# Substitutions in a minibinder against a Bartonella phage-related protein

The starting design was a 74-residue minibinder modelled against a phage-related protein from Bartonella. All structures and binding effects described here were computed, and none should be taken as an experimental result.

Target sequence: MSNAMPWIRFHLDDWINDTDKMTSEQRGVYITLLVRMYDKKAPIKEDFETLARVCNCSQKKFATIVEYLTKNNKLLQTDKGLWNARVEKELKEAAWHKHREDKENVQ

Starting binder sequence: SSEAEELLKGGEIYVRQNDDGTFSIRLEYYDEDGEEVIEEVTVLPASFNEKLMKISRAINDGDYEELEKVLKDN

In silico complex, binder last:
Amino acid sequence: MSNAMPWIRFHLDDWINDTDKMTSEQRGVYITLLVRMYDKKAPIKEDFETLARVCNCSQKKFATIVEYLTKNNKLLQTDKGLWNARVEKELKEAAWHKHREDKENVQ
Amino acid sequence: SSEAEELLKGGEIYVRQNDDGTFSIRLEYYDEDGEEVIEEVTVLPASFNEKLMKISRAINDGDYEELEKVLKDN
């Protein structure tokens, strides 16, 4: 039994609008990277061999897709690796709610 | 029916990654009788987007039969 990350509410309209110009392969890479960022709660190092394998695509295709995602502001390249502003916002919101719940439940 | 279509359109989708790297998609919706249903499917990463788009299409169309097919189909 694992303590997997909490379920993430998935807003279909937002997803469709955010990815409406992507191919199916680009979308598959994008969601895979997002979920790994959520799971790690930190940027993902640019280990393209491992990441391409997880995304079920060639390293060349993966690199091309990452360039596309970065150019279109879906990914951020940071000193610590690949990141995403929406993931950061949602992790901060989740941490804020947990912290608040702990304070309210002290009573 | 149009009543059932409105019920299904209110469905919510949740996602998480399992320890083995697969994705679980949970759909919480109301069936045609108005009872809350929770369904989960698990897919490989390469299949996530296709499964999600099929679920999305069934929800947008209000089509319970298509939704059942999509949720059972691997």

The binder's first strand paired with an extended loop of the target, with backbone hydrogen bonds joining binder Ile13 and Val15 to target Phe10 and Ile8, respectively. Binder Tyr14, Arg16, Ser24, Arg26 and Glu40 gathered around target Trp7, and binder Glu12 formed a salt bridge with target Arg9.

From the second strand, binder Phe23 leaned against a target helix at Ile31, Thr32 and Val35. The binder's second helix laid Phe48, Asn49, Leu52 and Ser56 across a surface formed by target Phe10, Leu12, Trp15, Arg27 and Ile31.

Each candidate was made from, and compared with, the parent sequence, meaning the best design up to that point.

## 1. V15F

V15F was predicted to be harmful. Binder Val15 had paired with the backbone of target Ile8 while resting against target Phe10. With phenylalanine there, the binder could not be placed confidently, perhaps because the ring was too bulky for the space beside the paired strands.

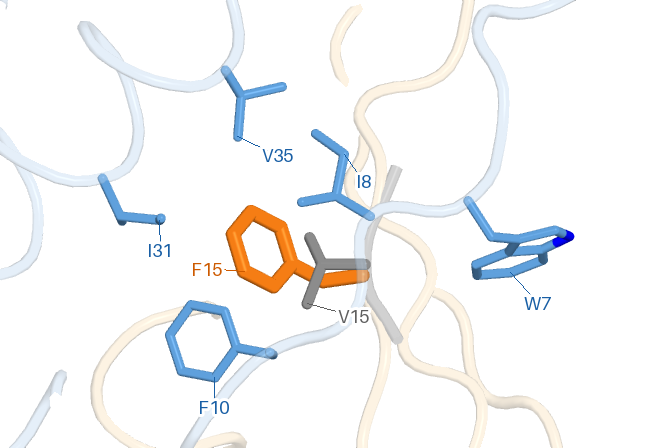
V15F overlaid on the parent's pose near target Trp7, Ile8, Phe10, Ile31 and Val35, with the old side chain gray, the new one orange and target residues blue. Here and below, any dashes link polar atoms that lie close in one sampled model; the description keeps to bonds found in a majority of the models.

## 2. E40D

E40D was predicted to be harmless, but brought no gain and was not kept. Both acids reached target Trp7 from the binder's third strand, so this contact apparently did not need glutamate's extra length.

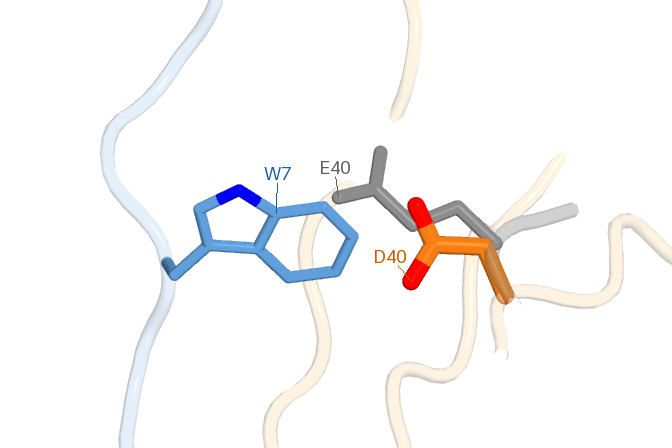
E40D beside target Trp7.

## 3. Y14I and N49Y

Together, Y14I and N49Y were predicted to be very harmful. Binder Tyr14 had lain along target Trp7, Ile8 and Arg9, and binder Asn49 against target Arg27. No reliable arrangement emerged for the candidate. Losing a flat ring from the strand or adding a large one to the helix could each have been responsible.

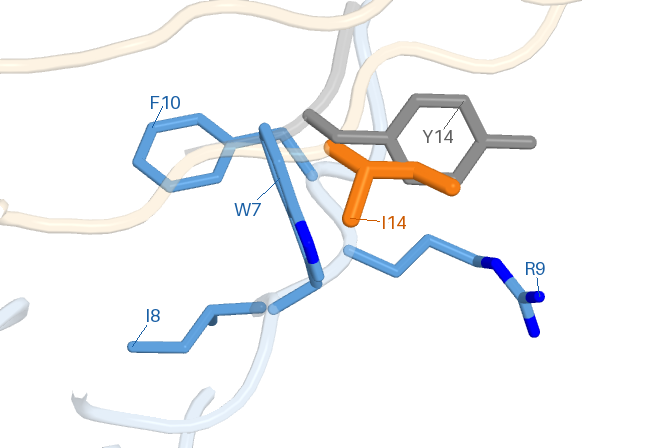
Y14I alongside target Trp7, Ile8, Arg9 and Phe10.

## 4. R26W and L52Y

The pair R26W and L52Y was predicted to be severely harmful, leaving the binder's position uncertain. Binder Arg26 had flanked target Trp7, while binder Leu52 had nestled among target Phe10, Leu12 and Trp15. Both substitutions put rigid aromatic rings at existing contacts, so crowding was plausible at either site.

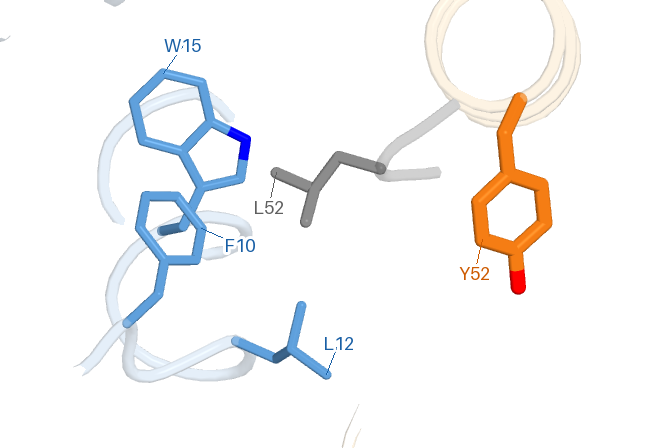
L52Y overlaid on the parent's pose, with target Phe10, Leu12 and Trp15.

## 5. F23D and P45Y

Combining F23D with P45Y was predicted to be very harmful and gave no dependable complex. Binder Phe23 had covered target Ile31, Thr32 and Val35, whereas binder Pro45 had only grazed target Thr32 and Val54. A carboxylate would be costly to bury against that largely nonpolar helix face, although replacing the proline may also have disturbed the binder's second helix.

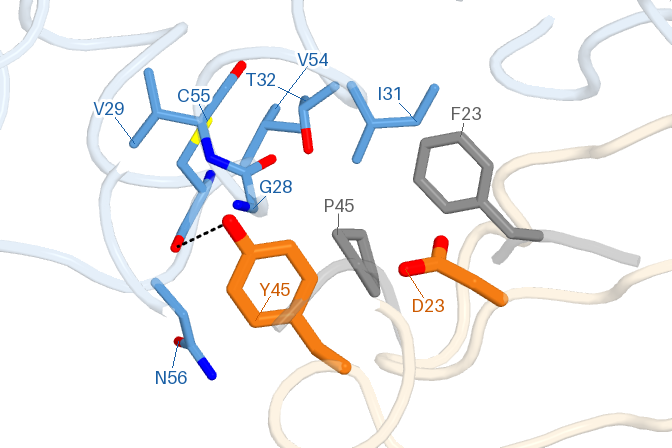
P45Y and F23D near target Gly28, Ile31, Thr32, Val54 and Cys55.

## 6. F23Y, R26I and E40R

The candidate carrying F23Y, R26I and E40R was predicted to be harmful. It added a hydroxyl where binder Phe23 had met the target helix and replaced two neighbours of target Trp7. With no trustworthy placement, the contacts could not show which change mattered.

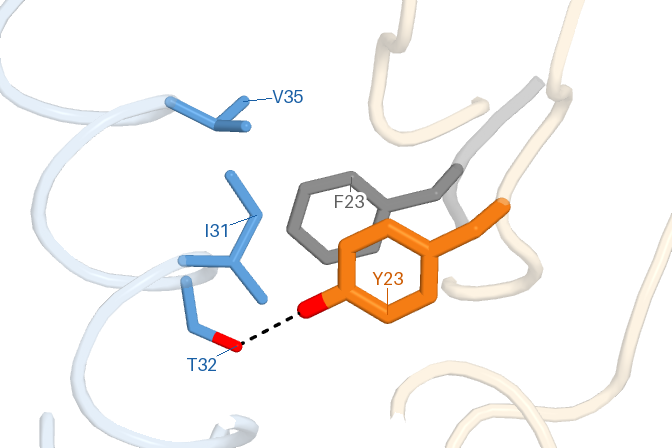
F23Y with target Ile31, Thr32 and Val35.

## 7. F48Y

On its own, F48Y was predicted to be harmful. Binder Phe48 had rested against target Phe10 and Ile31, and the tyrosine version had no convincing placement. Only a hydroxyl had been added, which suggested that this greasy site offered nothing to replace the hydrogen bonds it would give up with water.

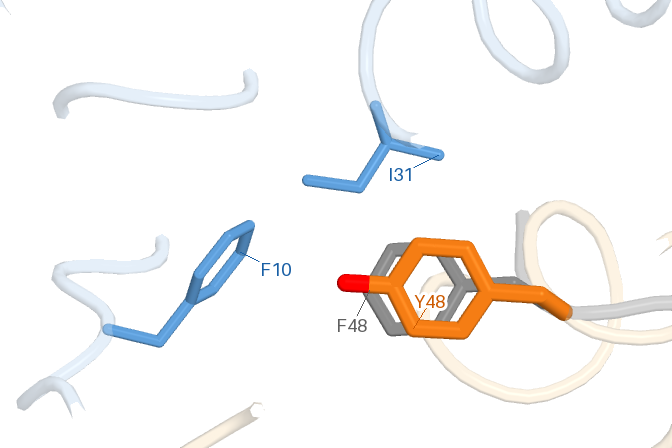
F48Y overlaid on the parent's pose, beside target Phe10 and Ile31.

## 8. F23E, E40N and A46T

F23E, E40N and A46T were jointly predicted to be very harmful, and the arrangement of the complex was uncertain. Binder Glu40 had touched target Trp7, and binder Ala46 had lacked a consistent partner. As in candidate 5, an acid replacing binder Phe23 against the target helix was the likeliest cause, though it was not tested alone.

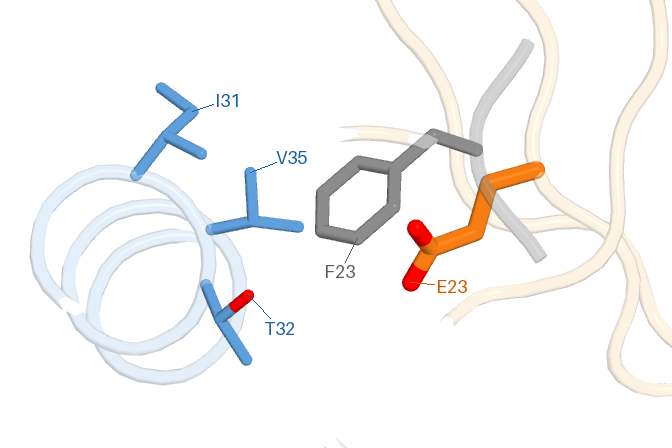
F23E near target Ile31, Thr32 and Val35.

## 9. N49H

N49H was predicted to be helpful, and this candidate became the parent sequence. Binder Asn49 had simply leaned on target Arg27. Histidine lay against both target Trp15 and Arg27 and hydrogen-bonded to each, as suits a flat ring with polar nitrogens. Those gains apparently outweighed the loss of contacts between binder Leu52 and target Trp15, and between binder Ser56 and target Leu12.

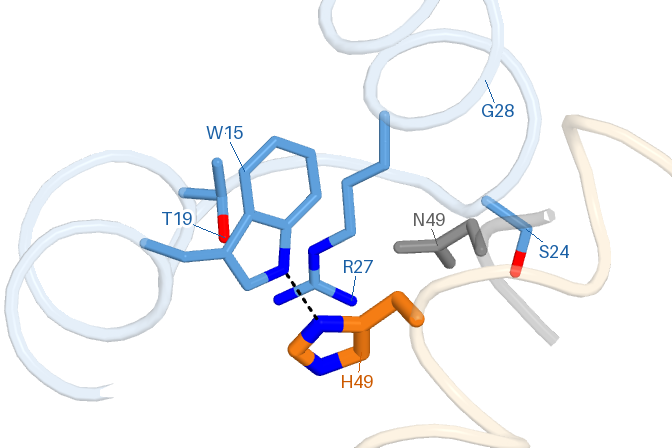
N49H among target Trp15, Thr19, Ser24, Arg27 and Gly28.

## 10. Q17S, D19G, R26A and L52V

The set Q17S, D19G, R26A and L52V was predicted to be harmful. Binder Gln17 had touched target Met5 and hydrogen-bonded to target Thr32, while serine bonded to target Asp39 instead. Binder Gly19 lost a faint contact with target Asn3, binder Ala26 still met target Trp7, and binder Val52 exchanged target Phe10 for Trp15. The binder shifted, and its Pro45 left target Gly28. Shortening so many side chains may have loosened the fit.

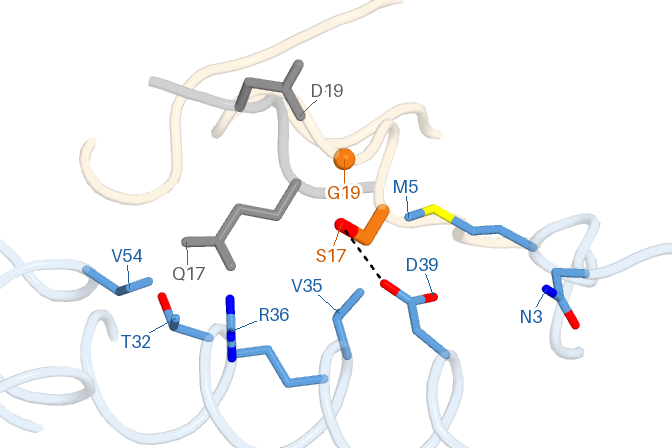
Q17S and D19G with target Asn3, Met5, Thr32, Arg36 and Asp39.

## 11. E12K and S56D

E12K and S56D, made together, were predicted to be helpful, and both were carried forward. Binder Lys12 lay against target Arg9 where glutamate had formed a salt bridge, and binder Asp56 made fuller contact with target Leu12 than serine had. The salt bridge was evidently dispensable, but neither new pairing offered a clear chemical explanation for the gain.

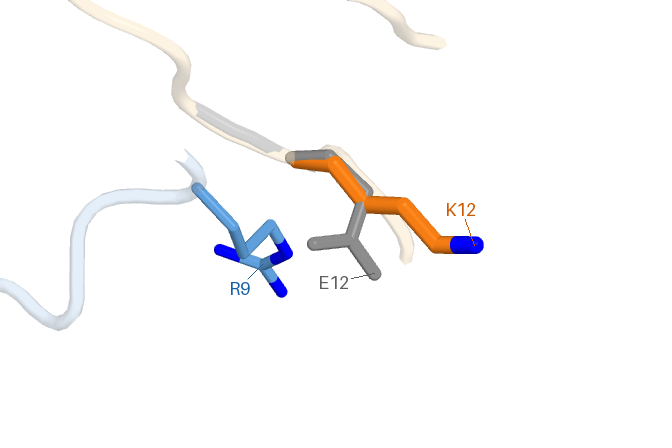
E12K beside target Arg9.

## 12. K12P, Q17L and A46V

Introducing K12P, Q17L and A46V was predicted to be very harmful. Binder Pro12 and Val46 only brushed target Arg9 and Ser24, respectively. Binder Leu17 touched target Met5, Val35 and Arg36 but could not make glutamine's hydrogen bonds to target Thr32 and Arg36. Either those lost bonds or a proline distorting the pairing strand could have explained the result.

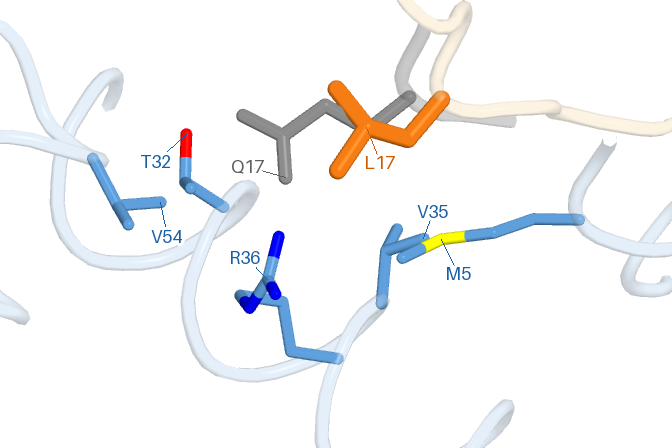
Q17L among target Met5, Thr32, Val35, Arg36 and Val54.

## 13. P45Q, A46L, M53F and D56L

P45Q, A46L, M53F and D56L were predicted to be severely harmful as a group. In the parent sequence, these second-helix positions had met target Gly28, Ser24, Ile16 and Leu12, respectively. Afterwards they made glancing contacts at most, and binder Arg16 and Gln17 also lost target Met5, along with the latter's hydrogen bond to target Thr32. A poorly seated helix seemed to have unsettled the strand as well.

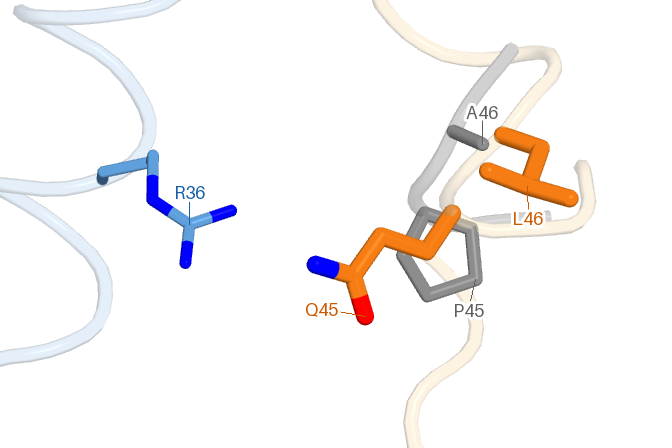
P45Q and A46L with target Arg36, the parent binder overlaid on the candidate's pose.

## 14. Y14F and D19E

Y14F with D19E was predicted to be harmless, and the parent sequence stayed unchanged. Binder Phe14 covered target Trp7, Ile8 and Arg9 just as tyrosine had, suggesting that the hydroxyl contributed little. Binder Glu19, in a loop, only skimmed target Asn3.

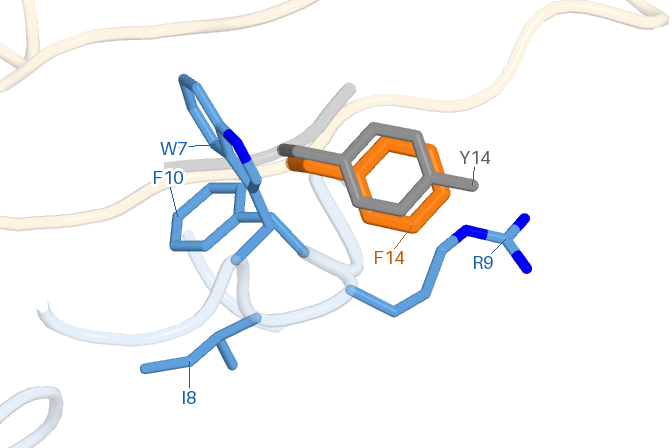
Y14F along target Trp7, Ile8, Arg9 and Phe10.

## 15. G21M, R26F and H49T

The combination of G21M, R26F and H49T was predicted to be very harmful, and the binder could not be positioned reliably. Threonine removed the histidine that had hydrogen-bonded to target Trp15 and rested on target Arg27. That was a plausible cost, but so were new bulk at binder Gly21, near target Val54, and the loss of binder Arg26 beside target Trp7.

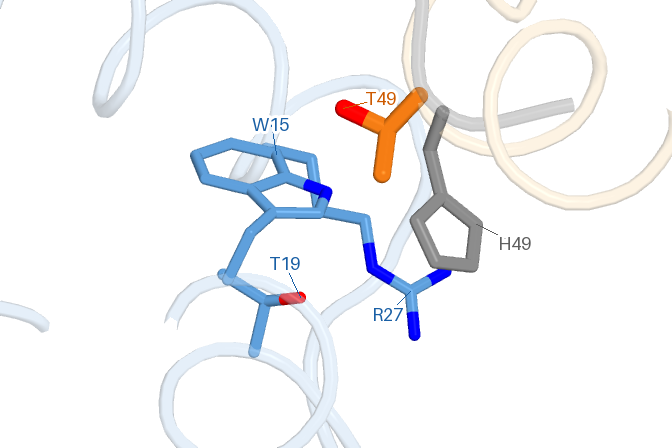
H49T overlaid on the parent's pose, with target Trp15, Thr19 and Arg27.

## 16. E5R

E5R was predicted to be harmless and was not adopted. Neither side chain engaged the target consistently from the binder's first helix. Elsewhere, binder His49 regained a hydrogen bond to target Arg27, without appreciable benefit.

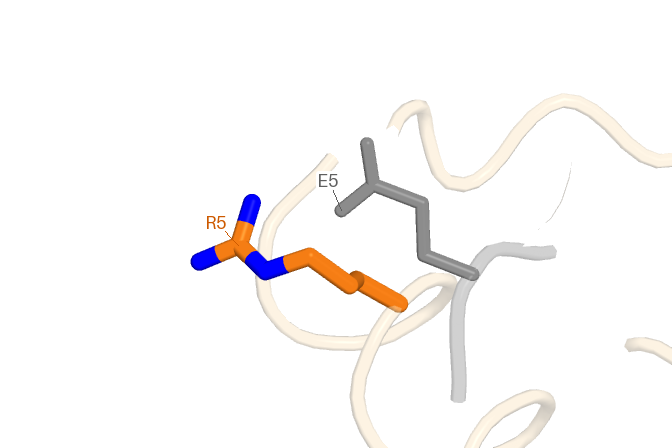
E5R, with no target residue near enough to draw.

## 17. Y14F, D19E, E40D and A46V

Y14F, D19E, E40D and A46V were predicted to be helpful together, and all entered the parent sequence. Binder Phe14 and Asp40 kept their predecessors' contacts around target Trp7, binder Glu19 settled against target Asn3, and binder Val46 offered target Ser24 a larger side chain. The first three substitutions had been neutral in candidates 2 and 14, which hinted at a role for valine, but small effects could equally have added up.

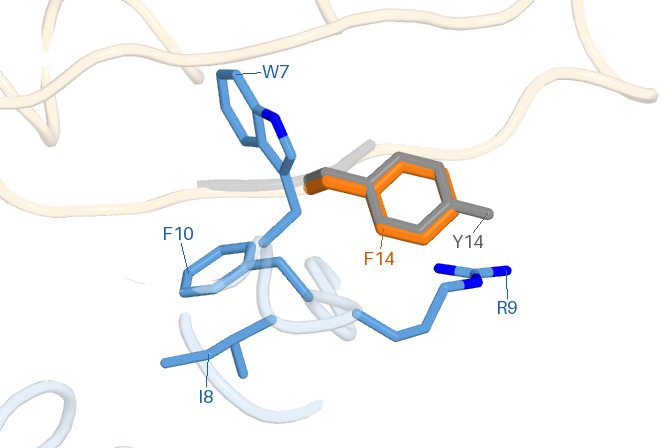
Y14F beside target Trp7, Ile8, Arg9 and Phe10.

## 18. V15F and D56Y

Pairing V15F with D56Y was predicted to be very harmful. Binder Phe15 kept its backbone hydrogen bond and spread across target Ile8, Phe10, Ile31, Val35 and Tyr38. Binder Tyr56 reached target Ile16 as well as Leu12, and binder Arg16 gained target Pro6. The added contacts did not explain the decline, although candidate 1 suggested that the ring at binder position 15 carried a cost, possibly strain.

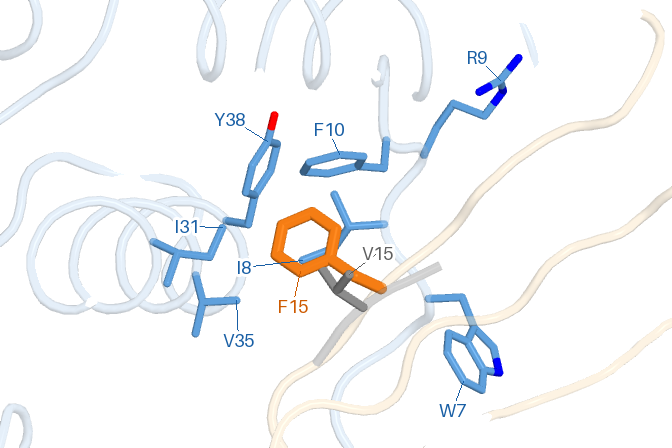
V15F among target Ile8, Phe10, Ile31, Val35 and Tyr38.

## 19. I25T, D40F and D56I

I25T, D40F and D56I were predicted to be helpful as a set, and all were kept. Binder Ile56 gave target Leu12 a hydrophobic partner in place of an acid, an appealing explanation that no single substitution tested. Binder Thr25 remained marginal to target Trp7, and binder Phe40 had no lasting target contact. Elsewhere, binder Arg16 gained a hydrogen bond to the backbone of target Met5 and binder Pro45 met target Cys55, while binder Gln17 and Leu52 lost target Met5 and Leu12, respectively.

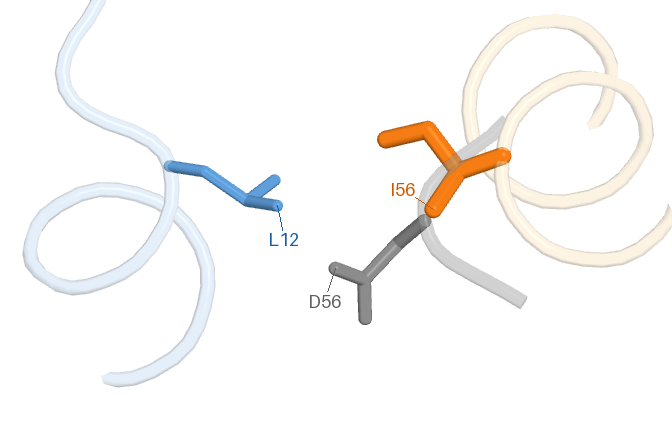
D56I beside target Leu12.

## The resulting design

Candidate 19 was the best design overall, predicted to be far better than the start and modelled with a confident interface. Relative to the starting sequence, it carried E12K, Y14F, D19E, I25T, E40F, A46V, N49H and S56I.

Final binder sequence: SSEAEELLKGGKIFVRQNEDGTFSTRLEYYDEDGEEVIEFVTVLPVSFHEKLMKIIRAINDGDYEELEKVLKDN

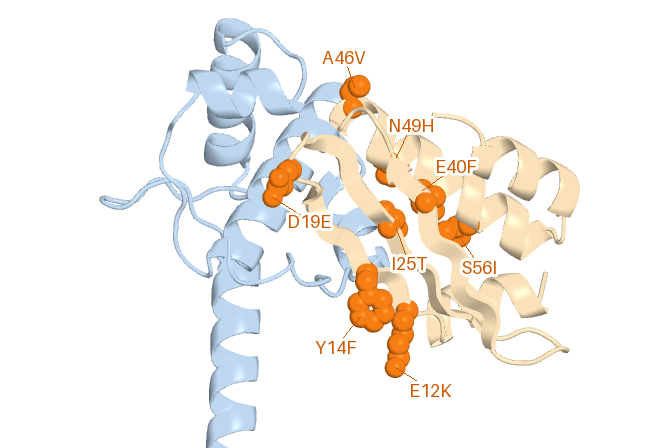
The whole final complex, with the target pale blue, the binder pale orange and side chains that differ from the start as orange spheres.

## What this target wants from a binder

The predictions favored a strand paired with the target loop through binder Ile13 and Val15, with compact valine preferred to phenylalanine at position 15. Either tyrosine or phenylalanine served at binder position 14, over target Trp7, Ile8 and Arg9. Every improved design also retained binder Gln17 for hydrogen bonding and Arg26 beside target Trp7, though neither was changed alone.

On the target's nonpolar surface, the favored designs kept binder Phe23, Phe48 and Leu52. Histidine at binder position 49, facing target Trp15 and Arg27, was the only gain traced to a single substitution. Binder Pro45, Val46 and Ile56 helped seat the final helix, while binder positions 12, 40 and 56 accepted quite different side chains in combination with other changes.

The predictions argued most directly against phenylalanine at binder position 15 and a hydroxyl on binder Phe48. More tentatively, because the substitutions came in groups, they disfavored acids at binder position 23, proline in the pairing strand and several bulky replacements along the second helix at once.